# Designing a nanobody against a HicB family antitoxin

The target is a type II toxin-antitoxin system HicB family antitoxin from a Dehalococcoidia bacterium.

Target sequence: MKAYKLQFVMYDPSESTEPDKYMAEIPALPGCRVWGDSPEETMDILQDVAAGIIETHVERGYELPDEVKDALIASEKSNELVVAV

Starting nanobody, numbered sequentially like the target: DVQLVESGGGLVQAGGSLRVSCAASGRTGSIHAMGWFRQAPGKEREFVAAILLRSGRTYYADSVKGRFTISRDSAKNTVYLQMNSLKPEDTAVYYCAAEEDLYDFIYYNREDYDYWGQGTQVTVSS

A model of the two together, with the target as the first chain:
């Protein structure tokens, strides 16, 4: 299992591009933006979408952005907790 | 490419239950989300349910919450929609949809899904 420690930004609905939706993004990963009905739902979607985008890059042989590569937490045998902020 | 085939539609009495299935074939390993949409005559295709395949997290339109359940059989690349407590307003053609790329992904927006089935008719009689 690989894990990445990535910065994210959460926007209230007043700042969102979708009416009445929270918006979240990972600036280091272009196109990784999601929308949801609550902060908790939006974070759940963001985690899944970010993982999917990264997996697609690896599967298709696309280079990940340097900031994302640098965010890789080395160890699939670690009991470390990953906290996204 | 990816092909989606829905099955399981039919006629059912109000208050009844029905399960529809969507079988994905072809290059399915890169599919990250699947969903169900429906279209009643003279209306726009509307969101029903979605599942993010990595986590198994599910999302529903307000009109079906508590009555419908989306699930998947990962061994067969099949997604199901269990529809309970059916109402005449649920009468529609039900379409399966799938998405590879999740860029700017809005799970309830039909334009974010690249692959579509031909649909299966569900008719709920009063």
């Amino acid at each position: 299992m690989k894990a990445y420690k990535l910065q994210f930004v959460m926007y209230d609905p007043s700042e969102s591009t979708e009416p009445d939706k929270y918006m979240a993004e990972i600036p280091a990963l272009p196109g990784c933006r999601v929308w949801g009905d609550s902060p908790e739902e939006t974070m759940d979607i963001l985690q899944d979408v970010a993982a999917g985008i990264i997996e697609t890059h690896v599967e298709r042989g696309y280079e990940l952005p340097d900031e994302v590569k640098d965010a890789l937490i080395a160890s699939e045998k670690s009991n470390e907790l990953v906290v996204a902020v | 490419d990816v092909q989606l085939v829905e099955s399981g539609g039919g006629l059912v009495q109000a208050g009844g239950s029905l399960r529809v299935s969507c079988a994905a074939s072809g290059r399915t390993g890169s599919i990250h989300a699947m969903g169900w949409f429906r279209q009643a005559p003279g209306k726009e295709r509307e969101f029903v349910a979605a599942i993010l395949l990595r986590s198994g997290r599910t999302y529903y339109a307000d009109s079906v919450k508590g009555r419908f359940t989306i699930s998947r059989d990962s061994a067969k690349n099949t997604v199901y929609l269990q529809m309970n407590s059916l109402k005449p307003e649920d009468t529609a053609v039900y379409y399966c949809a799938a998405e590879e790329d999740l860029y700017d992904f809005i799970y309830y927006n039909r334009e974010d899904y690249d692959y579509w089935g031909q649909g299966t008719q569900v008719t709920v009689s009063s």

All structures and binding effects described here were predicted by computation, not measured in a laboratory.

## The three binding loops

The first candidate carried Tyr59Arg in the binder's CDR2 and Tyr103Thr in CDR3. Tyr59 had packed against the target's Glu41 and Ile45, and Tyr103 against its Gly31 and Ile53. The pair was disfavored by the calculation. Arg59 formed salt bridges with the target's Asp37 and Glu41, but left Ile45 and approached the like-charged Lys21. Thr103 kept only Gly31, and the binder's Phe105 lost its backbone hydrogen bond to the target's Arg33. The new ion pairs apparently did not repay these losses.

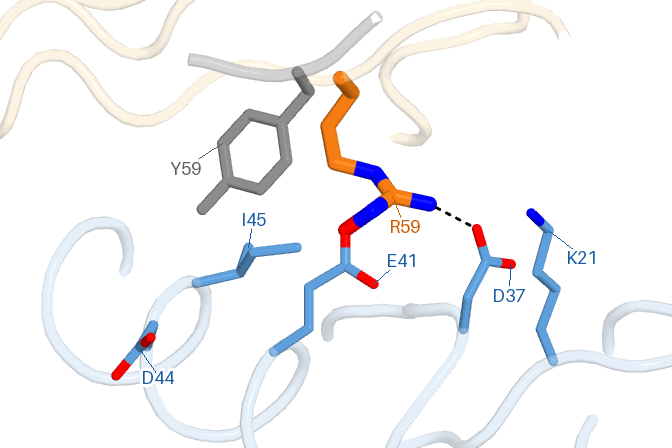
Tyr59Arg near the target's Lys21, Asp37, Glu41 and Ile45, with the old side chain gray, the new one orange and target residues blue. Only one of the repeated predictions is pictured each time, with dashes for its possible hydrogen bonds; the description keeps to bonds found in a majority of the models.

Gly29Ser changed a CDR1 residue with no steady target contact. The calculation was essentially indifferent, and the starting design remained the incumbent. Ser29 only grazed the target's Glu59, probably too lightly to matter.

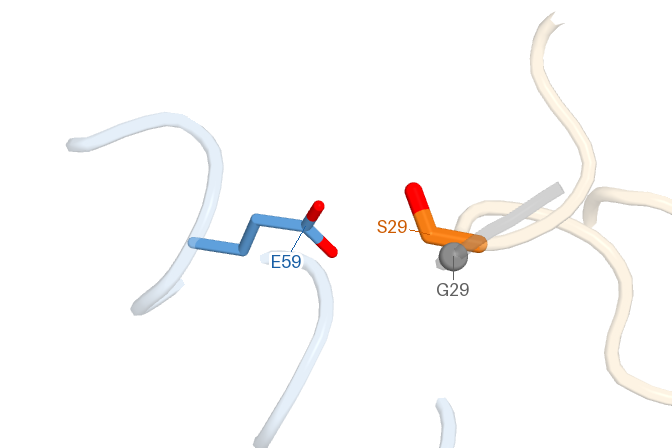
Gly29Ser beside the target's Glu59.

Leu52His and Arg54Trp came together in CDR2. Leu52 had rested on the target's Ile45 and Asp48, while Arg54 touched its Ala51 and paired with Glu55. The calculation strongly disfavored this candidate. No reliable pose emerged, so the new contacts are unknown. A polar ring on a greasy patch or the removal of a salt bridge could each have contributed.

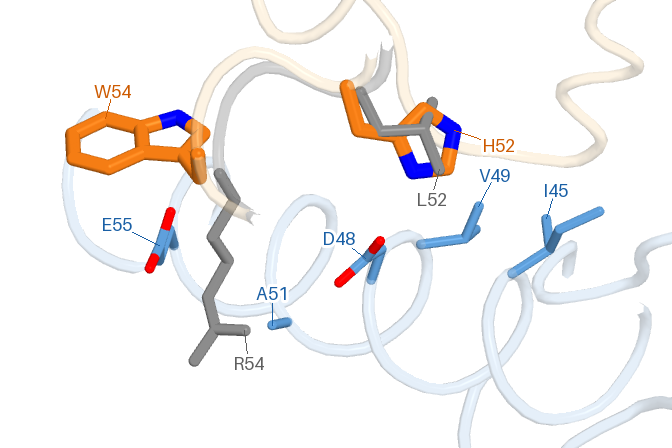
Leu52His and Arg54Trp laid onto the earlier design's pose, near the target's Ile45, Asp48, Ala51 and Glu55.

Asp112Ser replaced a CDR3 residue that made no consistent contact with the target. It was favored by the calculation and became the incumbent. Ser112 also stayed off the target, but the binder's Phe105 gained packing against the target's Val49. Shedding a negative charge may suit this acidic target, or the loop may have settled differently.

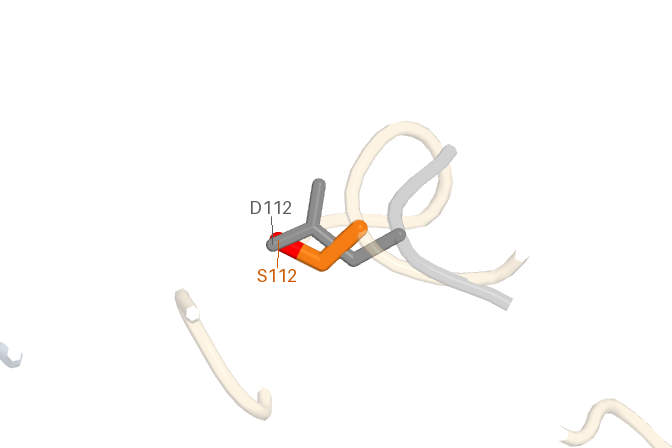
Asp112Ser, with no target residue close enough to be drawn.

## The target's Glu18, Lys21 and Glu41

Tyr108Asp removed a CDR3 tyrosine that hydrogen-bonded to the target's Glu18 and lay against its Lys21. The calculation disfavored the edit. Asp108 made a salt bridge with Lys21 but gave up the Glu18 bond and the ring's packing, which a short carboxylate probably could not replace.

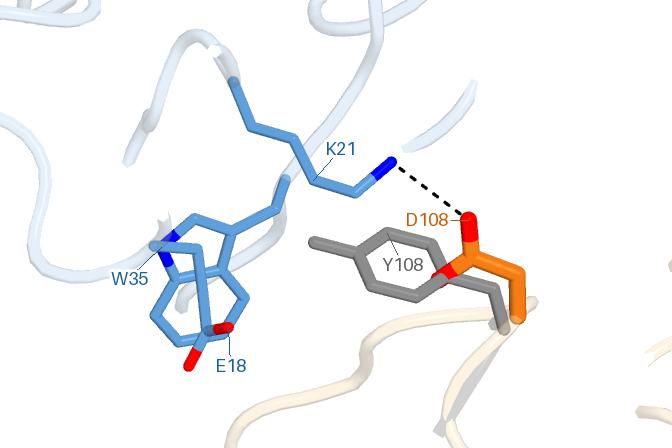
Tyr108Asp among the target's Glu18, Lys21 and Trp35.

Another CDR3 candidate combined Glu99Gln, Ile106Leu and Ser112Gln. Of the old residues, only Ile106 steadily touched the target, at Glu18 and Trp35. The set was heavily disfavored. Leu106 kept those partners and neither glutamine found any. Elsewhere the binder's Leu102 and Phe105 gained packing, but its Leu52, Tyr59 and Asp101 lost the target's Ile45, Glu41 and Arg60, respectively. The loop may have shifted, though no single edit can be blamed.

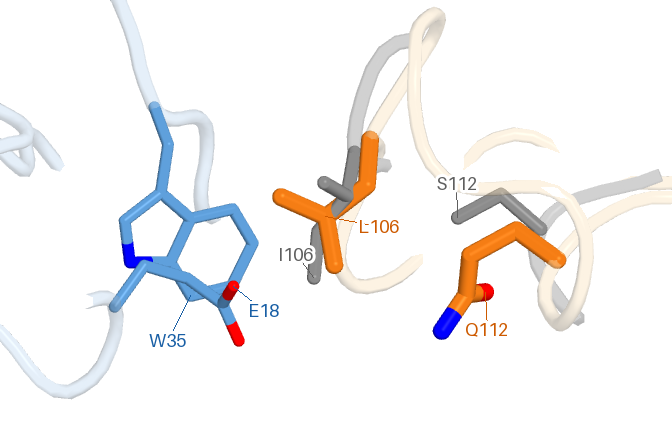
Ile106Leu and Ser112Gln, with the target's Glu18 and Trp35.

Tyr59Lys was tested alone, replacing the ring that lay on the target's Glu41 and Ile45. This edit was disfavored by the calculation. Lys59 retained both contacts and added a salt bridge to Glu41, so the contacts alone do not explain the result. A broad, rigid ring may cover this helix better than a flexible charged chain.

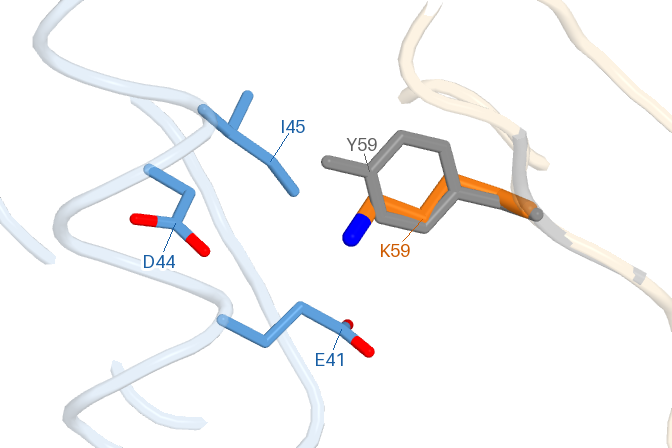
Tyr59Lys beside the target's Glu41, Asp44 and Ile45.

Arg57Lys, Tyr59His and Tyr107His followed. The binder's Arg57 had formed a salt bridge with the target's Asp44, and both tyrosines had touched its Glu41 and Ile45. The calculation disfavored the combination. Lys57 still touched Asp44 but lost the bridge, His59 kept its packing and hydrogen-bonded to Glu41, and His107 barely reached the surface. Shorter side chains plausibly left this patch less well covered.

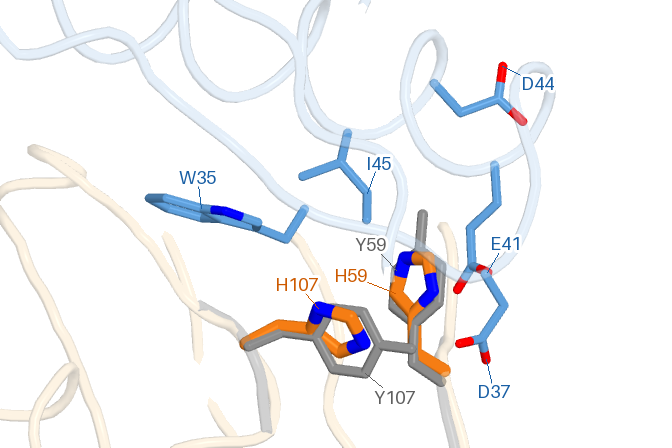
Tyr59His and Tyr107His near the target's Trp35, Glu41 and Ile45.

## The target's helix and neighboring strand

Leu52Arg, Arg57Asn and Tyr108Thr replaced the binder residues contacting the target's Ile45 and Asp48, its Asp44, and its Glu18 and Lys21, respectively. This candidate was sharply disfavored. It yielded no trustworthy pose to interpret, although placing arginine on a hydrophobic patch is one plausible cost.

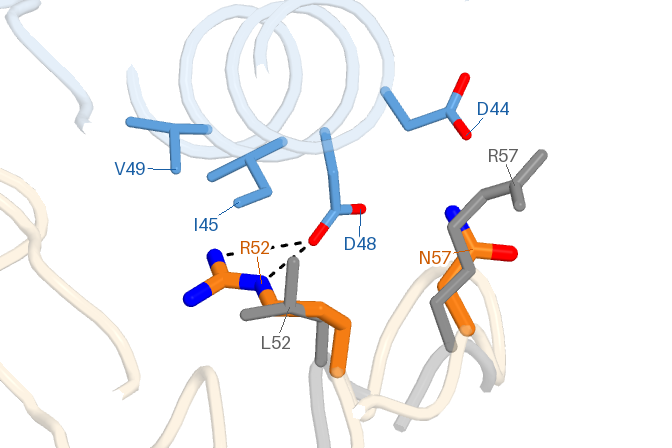
Leu52Arg and Arg57Asn, with the target's Asp44, Ile45, Asp48 and Val49.

Leu52Phe was combined with Tyr103Asp and Asp104Asn. Leu52 had contacted the target's Ile45 and Asp48, and Tyr103 its Gly31 and Ile53. Asp104 had touched the target's Trp35, paired with Arg33 and made a backbone hydrogen bond to Gly31. The calculation favored the trio, making it the incumbent.

Phe52 extended its packing to the target's Val49, while Asp103 touched only Gly31. Asn104 kept the backbone bond and exchanged the Arg33 salt bridge for a hydrogen bond. The binder's Arg57 gained hydrogen bonds to the target's Asp44 backbone and Gln47, although Phe105 lost its backbone bond. Fuller hydrophobic coverage by Phe52 is an attractive explanation, but that edit was never isolated.

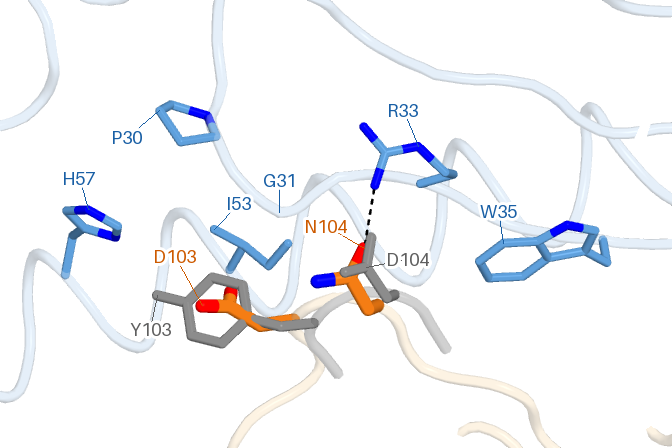
Tyr103Asp and Asp104Asn near the target's Gly31, Arg33, Trp35 and Ile53.

His32Thr, Arg54Tyr and Tyr107Arg spanned all three loops. His32 had packed on the target's Gly52, Arg54 had paired with its Glu55, and Tyr107 had covered its Ile45. Together they were strongly disfavored by the calculation. Thr32 merely brushed the target's Thr56, Tyr54 lay against Gly52 and Glu55 without an ion pair, and Arg107 bonded to Glu41 and the Trp35 backbone. Neither Arg107 nor the binder's Phe52 now packed on Ile45, and uncovering it may have been costly.

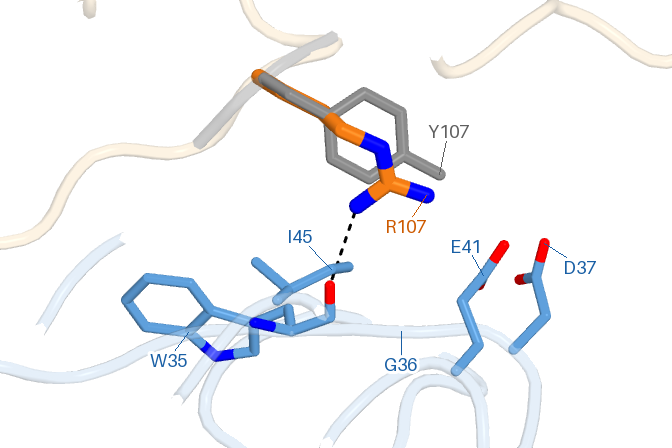
Tyr107Arg among the target's Trp35, Asp37, Glu41 and Ile45.

Ser55Asn enlarged a CDR2 residue that hydrogen-bonded to the target's Asp48. The calculation disfavored it by a wide margin. Asn55 preserved the bond, but the binder's Phe52 lost contact with the target's Ile45. The bulkier amide may have pushed the loop out of position.

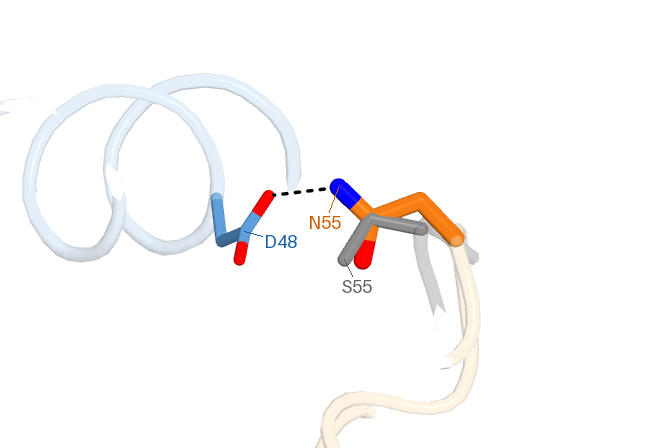
Ser55Asn beside the target's Asp48.

## CDR3 and the interface edges

Asp101Thr and Asp103Thr removed binder carboxylates that had, respectively, paired with the target's Arg60 and touched its Gly31. The candidate was neither favored nor disfavored, and the incumbent stayed. Thr101 only skimmed the target's Ile53, Thr103 kept Gly31, and the binder's Phe105 recovered its backbone bond. Either the lost salt bridge mattered little or other gains offset it.

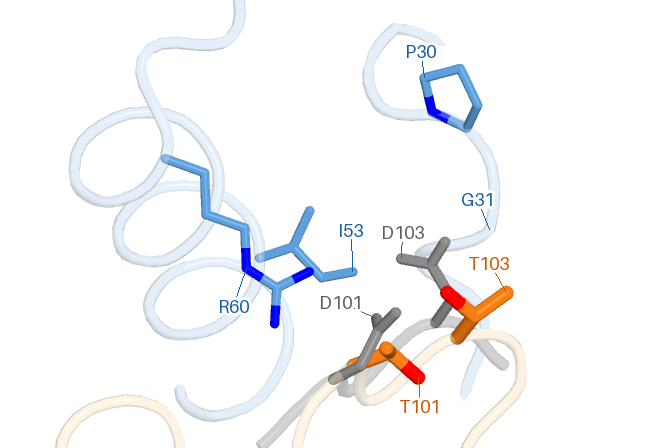
Asp101Thr and Asp103Thr near the target's Gly31, Ile53 and Arg60.

Gly29Ser returned alongside Glu99Val, both at binder positions without steady target contacts. Favored by the calculation, this pair became the incumbent. Ser29 again grazed the target's Glu59, and Val99 made no lasting contact. The binder's Leu102 gained the target's Gly52 and Ile53, and Phe105 regained its backbone bond to Arg33, while Arg57 lost its bonds to Asp44 and Gln47. Since Gly29Ser had been neutral in an earlier background, Val99 may have helped by reshaping CDR3, but it was not tested alone.

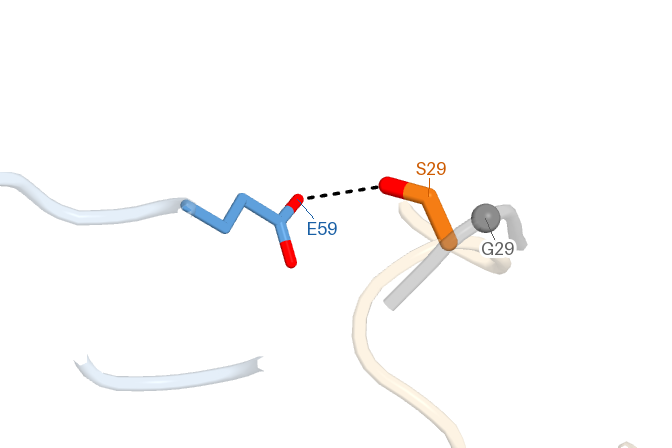
Gly29Ser next to the target's Glu59.

Tyr108Glu revisited the binder tyrosine that bonded to the target's Glu18 and packed on its Lys21. The calculation showed no clear preference, so the edit was not kept. Glu108 paired with Lys21 but sat near the target's like-charged Asp37. Its longer reach may have made the exchange more even than with aspartate, although the incumbent had also changed.

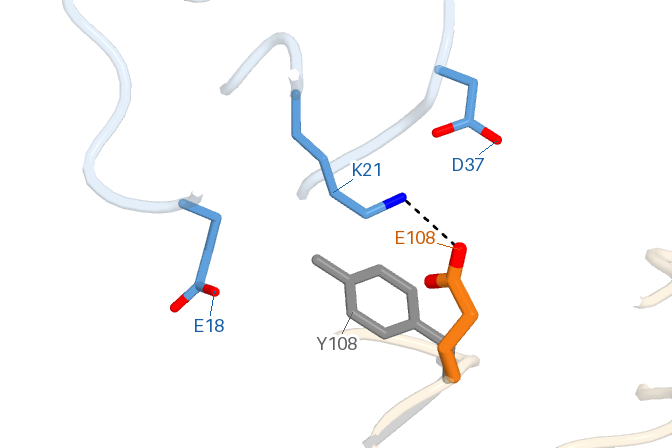
Tyr108Glu among the target's Glu18, Lys21 and Asp37.

Leu102His and Asp103Gly altered adjacent binder residues. Leu102 had nestled against the target's Val49, Gly52 and Ile53, and Asp103 against its Gly31. The calculation strongly disfavored the pair. His102 kept the same neighbors, Gly103 hardly touched Gly31, and the binder's Phe52 lost the target's Ile45. A polar ring on this nonpolar patch, a looser backbone, or both could be responsible.

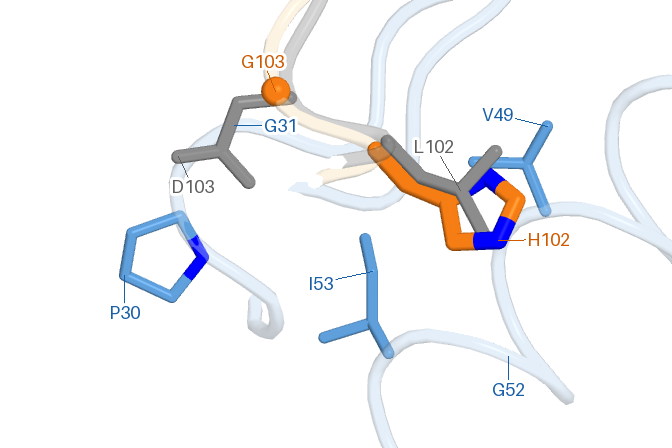
Leu102His and Asp103Gly near the target's Gly31, Val49, Gly52 and Ile53.

Leu102Asp changed only the binder leucine lying on the target's Val49, Gly52 and Ile53. It was heavily disfavored by the calculation. Of those contacts, Asp102 retained just Val49. Burying a carboxylate among nonpolar groups probably carried a large desolvation cost, consistent with the histidine result.

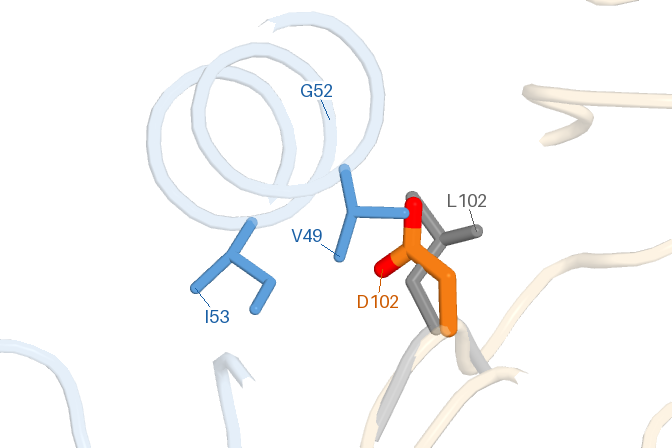
Leu102Asp beside the target's Val49, Gly52 and Ile53.

## What the target wants

The best design carried Gly29Ser, Leu52Phe, Glu99Val, Tyr103Asp, Asp104Asn and Asp112Ser. The calculation strongly favored it over the start and predicted its interface with confidence.

Final sequence: DVQLVESGGGLVQAGGSLRVSCAASGRTSSIHAMGWFRQAPGKEREFVAAIFLRSGRTYYADSVKGRFTISRDSAKNTVYLQMNSLKPEDTAVYYCAAVEDLDNFIYYNRESYDYWGQGTQVTVSS

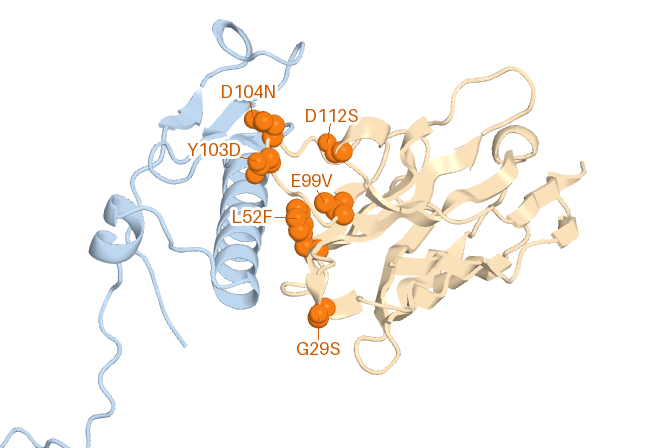
The final complex, with the target pale blue, the binder pale orange and side chains that differ from the start as orange spheres.

The predictions favor hydrophobic coverage of the target's Ile45, Val49, Gly52 and Ile53. The binder supplied it through Phe52, Leu102 and Phe105, with Tyr59 and Tyr107 spanning the target's Glu41 and Ile45. The evidence is most direct for leucine at 102, tyrosine at 59 and a small hydrogen-bonding serine at 55.

Around that core, the modelled binder paired Arg54 and Arg57 with the target's Glu55 and Asp48, and Glu100 with its Arg60. The backbones of the binder's Asn104 and Phe105 bonded to the target's Gly31 and Arg33. Binder positions 101, 103 and 108 tolerated some substitutions, and favored candidates replaced acids with serine at 112 and valine at 99, both away from the contact surface.

The predictions argue against polar or charged residues at binder positions 52 and 102, against extra bulk at 55, and against trading aromatic packing for a salt bridge, which at best broke even.